User: An arginine stands on a strand of this target, beside helices rich in glutamate. The target is a VRR-NUC domain-containing protein from Gemmata massiliana, possibly just one domain of it, and the binder is a nanobody.

Target sequence: MGMKIPRNVADDCLRLAGIDPLEGASESEFQAQLVREAKRLGWECYHTHDSRRSEAGFPDLVLIRGPVLIVAELKVKRNKPTAAQVKWLELFAGAGARAFHWRPENWAEIVEQLRAA

Starting nanobody: QVQLQESGGGLVQPGGSLRLSCAASGSSVSSYNMGWYRQPPGKQREWVATIQIDGPKIYADSVKGRFAISRDNAKNTVYLQMNDLKPEDTAVYYCNAYRGARDSWGQGTQVTVSS

The two are predicted to dock like this:
Amino acid sequence: MGMKIPRNVADDCLRLAGIDPLEGASESEFQAQLVREAKRLGWECYHTHDSRRSEAGFPDLVLIRGPVLIVAELKVKRNKPTAAQVKWLELFAGAGARAFHWRPENWAEIVEQLRAA
Amino acid sequence: QVQLQESGGGLVQPGGSLRLSCAASGSSVSSYNMGWYRQPPGKQREWVATIQIDGPKIYADSVKGRFAISRDNAKNTVYLQMNDLKPEDTAVYYCNAYRGARDSWGQGTQVTVSS
């Protein structure tokens, strides 16, 4: 039998042992973990593929579940949103979306935002 | 630009209750996700609770069932009702208004839970 622990079970085991799976994560690892959790919680997820073909600063993630629209810009380490990214987040917020700038340190809050409906 | 002022902190015995207030000026609390954060002695600031622009409330696991966030748009004020307080709840509590990448912080109010 090929022993393969599902990724969400492995992450749960690390959390119970007090290990944060997002510690030191790259932006792509953070995005992948976030998308996996969002899908588990029933969100439809879209991420921008090639920013050079998108309007400058468009958010990294668009998440939809029922009447709720979340857009998020993801950053790791000390990286900050650009002025164009801030502009897009404000435009989405003004249009009624839940617009966020998220870092791995926000994980507890992110999970609760994804659970709320 | 919204400005925030917390009040209602103090010294309370374990098991006691306090209600924190966050009075806003310059903009309406209804235009923001409103949150409470706390900084325990010698530790980093941590998230406590959020009331979202469209109304839903979310809580950190450590305070679920004991704390309640609420918003009064007419008074332009957000509250944190804290019940069954524990020594671990000792911290400076900060109010936060967040929308997009824009956020504003209050000055903080001290809560001390001690016998």
């Amino acid at each position: 039998m090929g022993m393969k622990i599902p990724r969400n079970v492995a992450d749960d085991c690390l959390r119970l042992a007090g290990i944060d799976p997002l510690e030191g994560a790259s932006e792509s690892e953070f995005q992948a973990q976030l998308v996996r959790e969002a899908k588990r919680l029933g969100w439809e997820c879209y991420h921008t593929h090639d920013s050079r073909r998108s309007e400058a600063g468009f958010p990294d993630l668009v998440l939809i579940r029922g009447p709720v629209l979340i857009v998020a810009e993801l950053k790791v380490k000390r990286n900050k949103p650009t002025a164009a990214q801030v502009k897009w987040l404000e435009l989405f917020a003004g249009a009624g979306a839940r617009a966020f700038h998220w870092r791995p340190e926000n994980w507890a809050e992110i999970v609760e935002q994804l659970r709320a409906a | 630009q919204v400005q925030l002022q917390e009040s209602g902190g103090g010294l309370v015995q374990p098991g006691g209750s306090l209600r924190l207030s966050c009075a806003a000026s310059g903009s309406s609390v209804s235009s923001y996700n409103m949150g409470w954060y706390r900084q325990p002695p010698g530790k980093q600031r941590e998230w406590v609770a959020t009331i979202q622009i469209d109304g839903p409330k979310i809580y950190a696991d450590s305070v679920k069932g004991r704390f309640a966030i609420s918003r009064d748009n007419a008074k332009n004020t957000v509250y944190l009702q804290m019940n069954d307080l524990k020594p671990e709840d000792t911290a400076v509590y900060y109010c936060n208004a967040y929308r997009g990448a824009r956020d504003s912080w209050g000055q903080g109010t001290q809560v001390t839970v001690s016998s």

How do they fit together?

Expert: All structures and outcomes here are computed, and none is measured. Numbering runs sequentially along each chain, without an antibody scheme. That arginine, target R98, meets Q52 and D54 of the nanobody's CDR2. CDR3 lies across target V86, E90, A93 and the strand from A99 to H101, while the framework faces target A108, E109 and E112. Each variant is compared with the template, the best design so far.

User: What does I58S do in CDR2?

Expert: It underperforms in silico, so I58 stays. The isoleucine rests against target E112 and Q113, whereas the serine variant cannot be placed reliably. Serine probably offers too little nonpolar surface to cover the stems of those side chains.

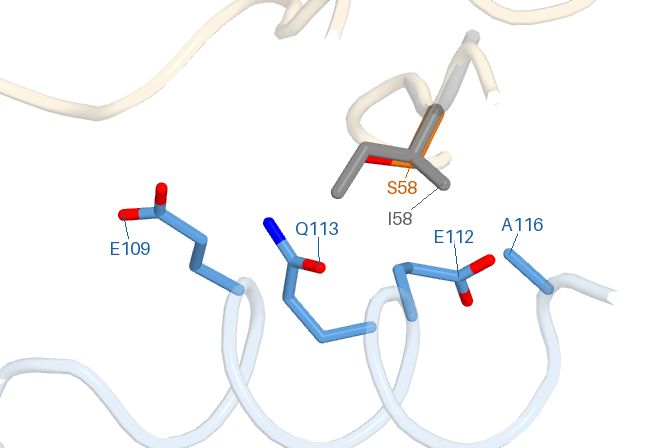
I58S laid onto the earlier pose near target E112 and Q113, with the old side chain gray, the new one orange and target residues blue. Only one of the repeated predictions is pictured each time, with dashes for its possible hydrogen bonds; the text counts only contacts that most of the models share.

User: And Y98V, in CDR3?

Expert: This variant is expected to be a weaker binder and is set aside. Binder Y98 leans on target F100 and hydrogen-bonds to the backbone of target H101. Valine has no ring or hydroxyl, but its binding geometry is too uncertain to say which absence matters, if either.

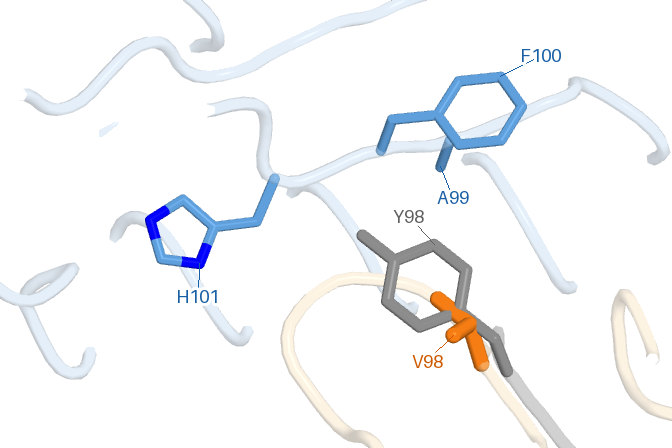
Y98V beside target A99, F100 and H101.

User: What about Q52N?

Expert: The change is computed to be strongly favorable, and it enters the template. Binder Q52 hydrogen-bonds to target R98 and lies against both R98 and Q113. Asparagine, one carbon shorter, hydrogen-bonds to Q113 instead. The shorter amide may fit this space with less strain.

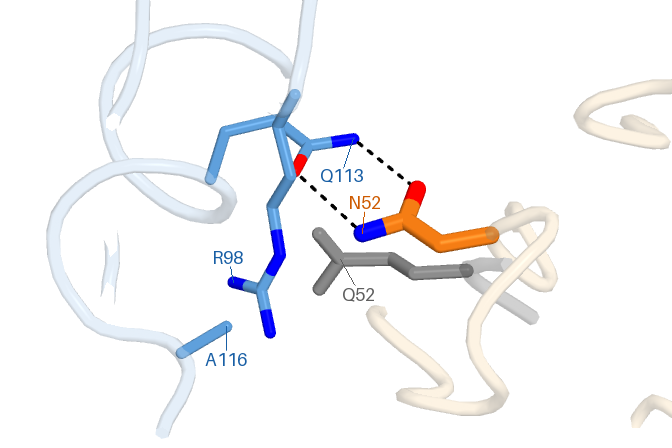
Q52N with target R98, Q113 and A116.

User: How does P56G fare?

Expert: It performs about the same in silico, so the template keeps proline. Binder P56 only grazes target R98, A116 and A117. Glycine just brushes R98, and binder N52 now settles against that arginine. The proline's light contacts seem dispensable.

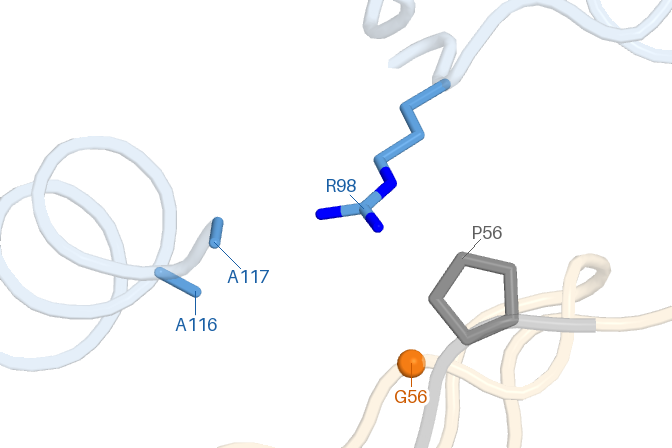
P56G near target R98, A116 and A117.

User: And P56V?

Expert: A much weaker binder is expected, and P56 remains. Valine skims target R98 and A116 much as proline does, so the contacts don't explain the result. A branched residue may be awkward for the loop's backbone here.

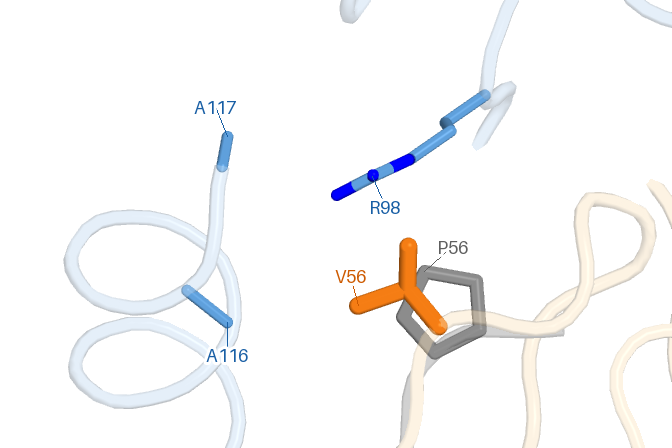
P56V near target R98, A116 and A117.

User: What happens with R99Y in CDR3?

Expert: It outperforms the template in silico and is carried forward. In the template, binder R99 forms a salt bridge with target E90. Tyrosine gives that up, lies against target E90 and A93, and hydrogen-bonds to the backbone of G94. A ring covering the helix, with a polar tip to anchor it, apparently offers more than an exposed charge pair.

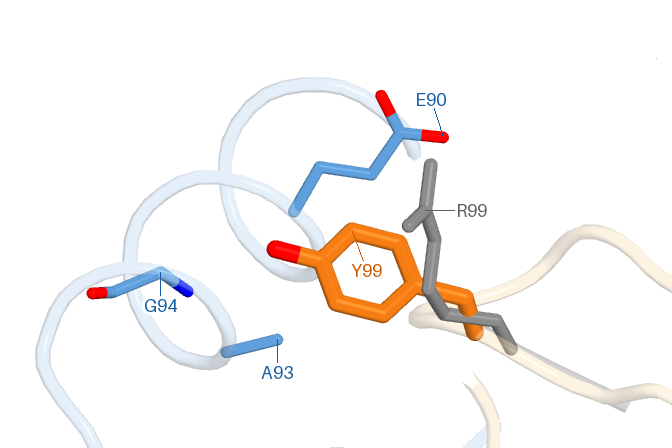
R99Y with target E90, A93 and G94.

User: Does G100V make a difference?

Expert: The change is computed to be roughly neutral and is not adopted. Binder G100 makes only glancing contact with the target, while valine sits against target L89 and E90. However, binder Y99 loses its contact with E90 and its bond to G94, so gain and loss may cancel.

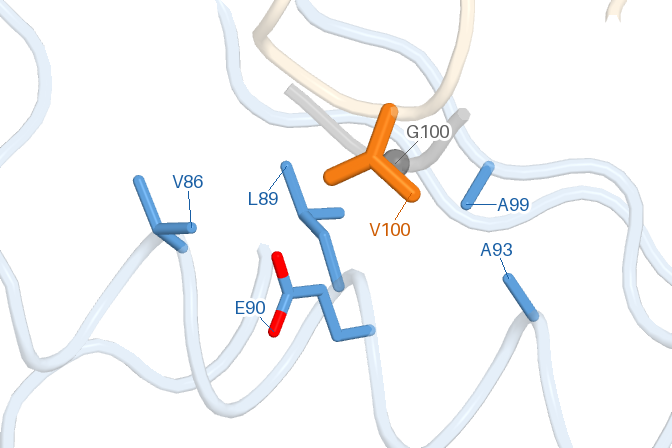
G100V among target V86, L89, E90, A93 and A99.

User: What comes of Y98D?

Expert: It underperforms badly in silico, leaving Y98 in place. Aspartate hardly reaches target F100 and H101, which the tyrosine engages, and binder Y99 loses its bond to target G94. Binder D54 gains contact with target R98, apparently to little benefit. A carboxylate may be unwelcome beside the nonpolar F100.

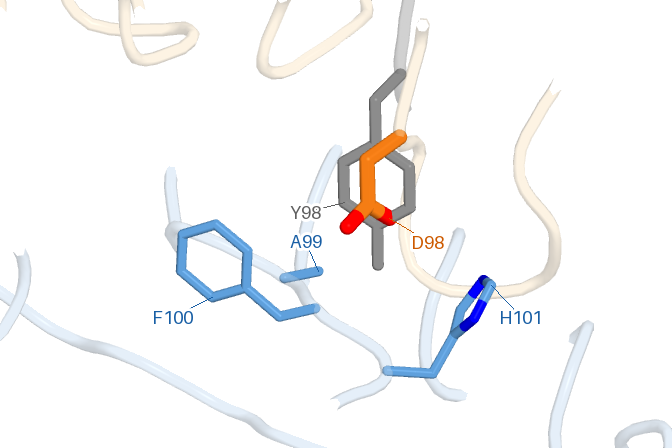
Y98D beside target A99, F100 and H101.

User: How about A101S?

Expert: This is computed to be unfavorable, so alanine stays. Binder A101 nestles against target P81 and V86. Serine holds only P81, although binder Y98 gains contact with target H101. A hydroxyl is probably a poor match for this nonpolar spot.

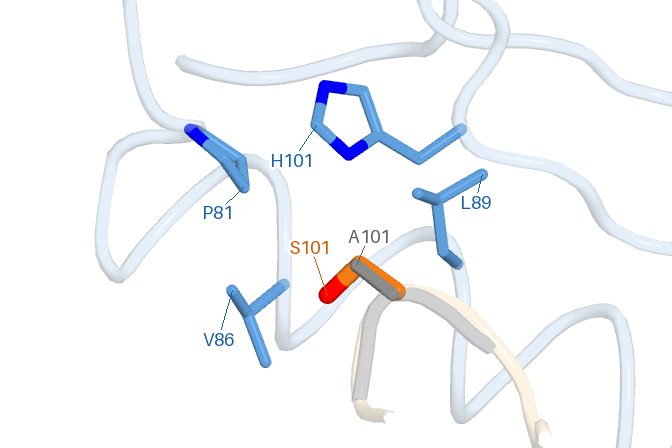
A101S among target P81, V86, L89 and H101.

User: Back in CDR2, what does I58Y do?

Expert: The variant is expected to be a far weaker binder and is dropped. Tyrosine keeps the isoleucine's contacts with target E112 and Q113, reaches A116 and hydrogen-bonds to R98. Those additions don't account for the decline, though the ring may be too bulky to sit comfortably.

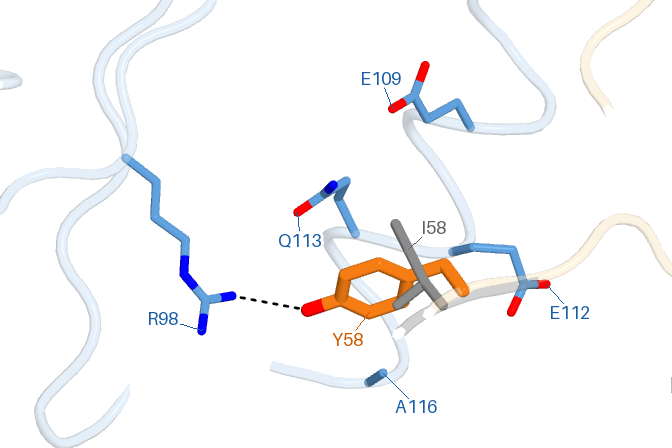
I58Y with target R98, E112, Q113 and A116.

User: And I58V?

Expert: The predictions put it about level with the template, which retains I58. Valine rests on target E112 and Q113 just as isoleucine does. A compact, branched, nonpolar side chain seems sufficient.

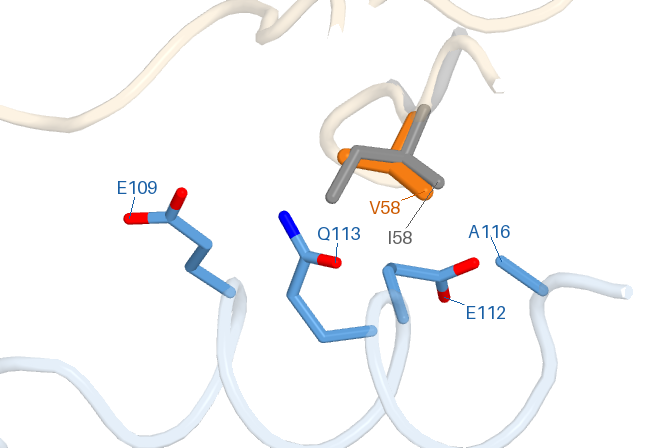
I58V with target E109, E112, Q113 and A116.

User: What is the effect of A101V?

Expert: It underperforms in silico and is not kept. Valine leaves the alanine's place against target P81 and V86, only brushing H101, and the nanobody shifts. Binder N33 picks up target A99 and F100, and binder D54 moves against target R98. But binder Y98 and Y99 lose their hydrogen bonds to the target backbone, and binder R102 loses its salt bridge with target E90. The spot looks too tight for valine.

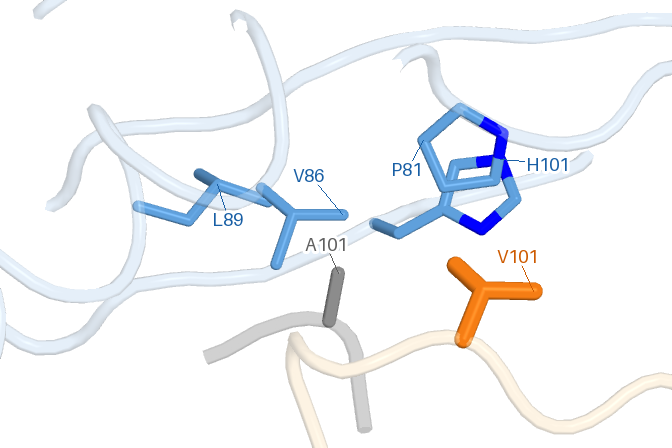
A101V among target P81, V86, L89 and H101.

User: And A101E?

Expert: The change is computed to be highly unfavorable, so A101 stays. Glutamate still contacts target P81 and V86, while binder Y98 switches its hydrogen bond from the backbone of target H101 to target E109. Holding a charge against nonpolar residues is probably costly.

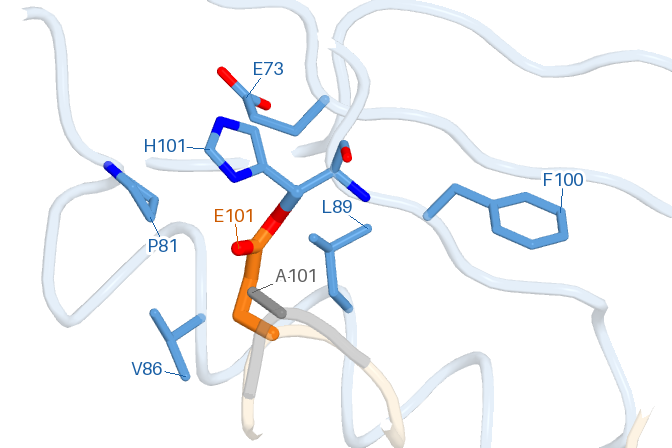
A101E among target E73, P81, V86, L89, F100 and H101.

User: What does P56D do?

Expert: It underperforms by a wide margin in silico, and proline is retained. Where proline only grazes the target, aspartate forms a salt bridge with R98, and binder N52 also gains contact with that arginine. The contacts leave the loss unexplained. Aspartate might disturb the loop or repel binder D54 nearby.

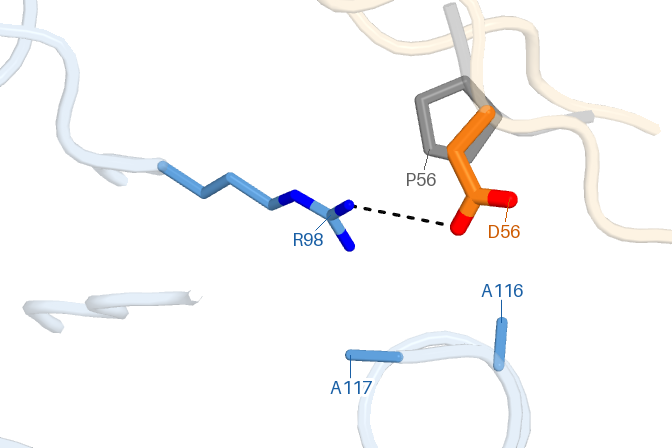
P56D near target R98, A116 and A117.

User: How does D54Y turn out?

Expert: It is expected to be a much weaker binder, so D54 remains. The aspartate pairs with target R98, and tyrosine cannot replace that salt bridge. No dependable binding mode emerges for the variant, which suggests that the pair helps position CDR2.

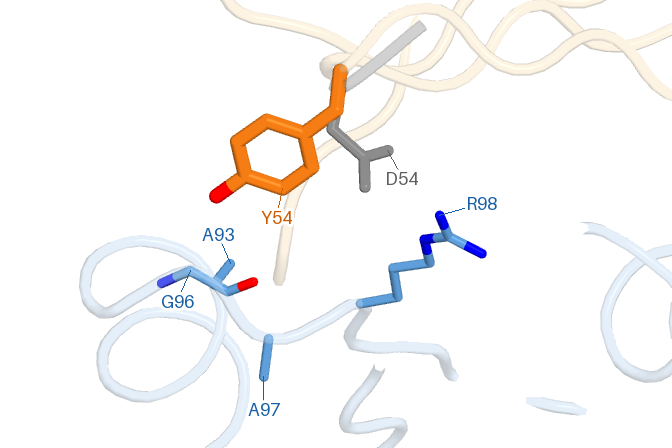
D54Y laid onto the earlier pose near target A93, G96, A97 and R98.

User: What about Y99Q?

Expert: This change is computed to be unfavorable, and Y99 stays. Glutamine scarcely meets target A93, giving up the tyrosine's contact with E90 and its bond to G94. Binder G100 gains a backbone hydrogen bond to target A99, which apparently cannot make up for the ring.

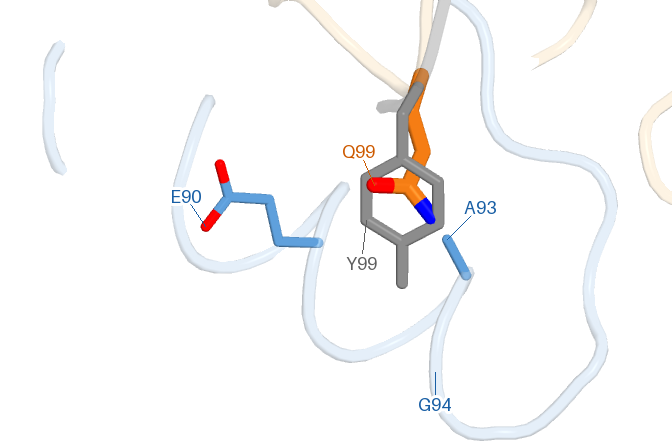
Y99Q with target E90, A93 and G94.

User: And I58F?

Expert: A weaker binder is expected, so the template keeps I58. Phenylalanine contacts target E112 and Q113, as isoleucine does, and adds A116. Both aromatics reach farther yet fare worse, hinting that this position has a size limit.

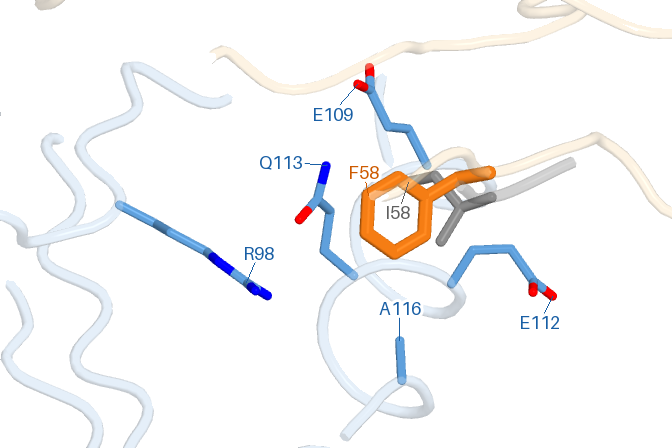
I58F with target R98, E112, Q113 and A116.

User: What does Y98T do?

Expert: It outperforms the template in silico and is adopted. Threonine gives up the tyrosine's contact with target F100 and its bond to the backbone of H101, and keeps no consistent hold on the target. The contacts therefore don't explain the gain. Small size alone can't either, since aspartate fares badly and valine also loses, albeit in the starting design. A small, uncharged, polar residue may suit the loop itself.

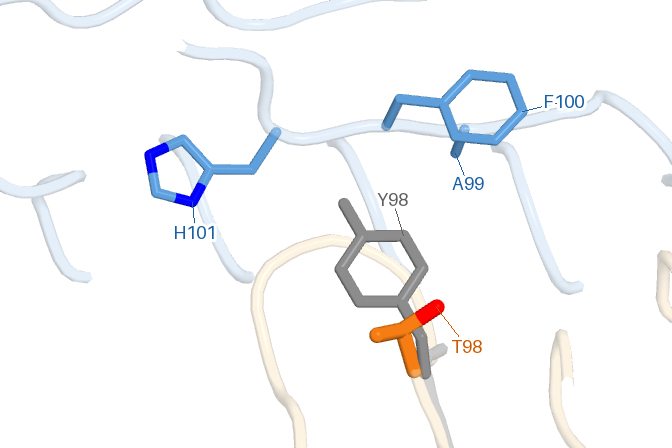
Y98T beside target A99, F100 and H101.

User: How does D54L fare?

Expert: It is computed to be very unfavorable and is discarded. The aspartate's salt bridge with target R98 is gone, and the variant has no trustworthy placement. Leucine is much nearer to aspartate in size than tyrosine is, so the missing charge is the likelier common cause.

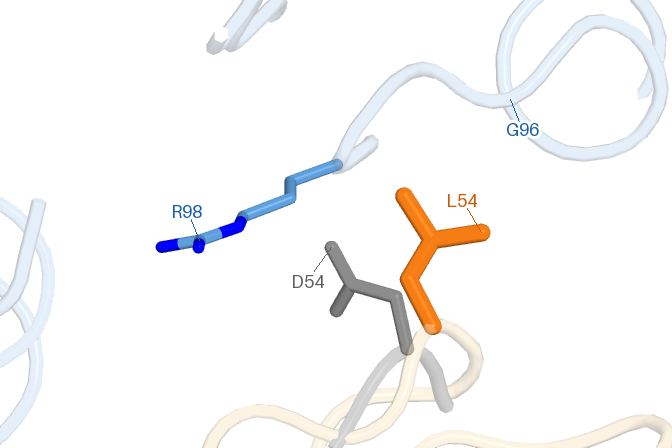
D54L near target G96 and R98.

User: Which design is best overall?

Expert: The one carrying Q52N, Y98T and R99Y. It is expected to be a far stronger binder than the starting nanobody, and its interface is predicted with confidence.

Final sequence: QVQLQESGGGLVQPGGSLRLSCAASGSSVSSYNMGWYRQPPGKQREWVATINIDGPKIYADSVKGRFAISRDNAKNTVYLQMNDLKPEDTAVYYCNATYGARDSWGQGTQVTVSS

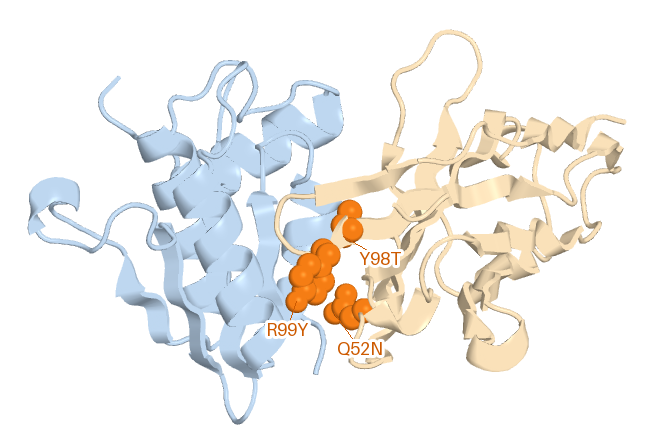
The whole final complex, with the target pale blue, the binder pale orange and the side chains that differ from the start as orange spheres.

User: What does this target want from a binder?

Expert: In CDR2, the predictions favor aspartate at 54 to pair with target R98, asparagine at 52 to bond with target Q113, and isoleucine or valine at 58 against target E112 and Q113. Position 56 does best with proline or glycine.

In CDR3, they favor tyrosine at 99, lying along target E90 and A93 and bonding to the backbone of G94. Position 101 suits a small, nonpolar alanine beside target P81. Threonine is preferred at 98 for reasons that remain unclear, and valine at 100 offers no advantage over glycine.

Other contacts in the final model are untested by any change. Binder Y37 and T50 hydrogen-bond to target E109, and binder W47 covers target A108, E109 and E112. Binder K64 and R102 form salt bridges with target E112 and E90, respectively. Like charges also sit close together, binder D61 by target E112 and binder K64 by target R115.

The predictions argue against aromatics or serine at 58, hydrophobic replacements at 54, valine at 56 or 98, and larger or polar residues at 101. They also disfavor new acidic residues at 56, 98 and 101, even where a salt bridge forms. On this surface they favor side chains that fit their space over those that simply add contacts.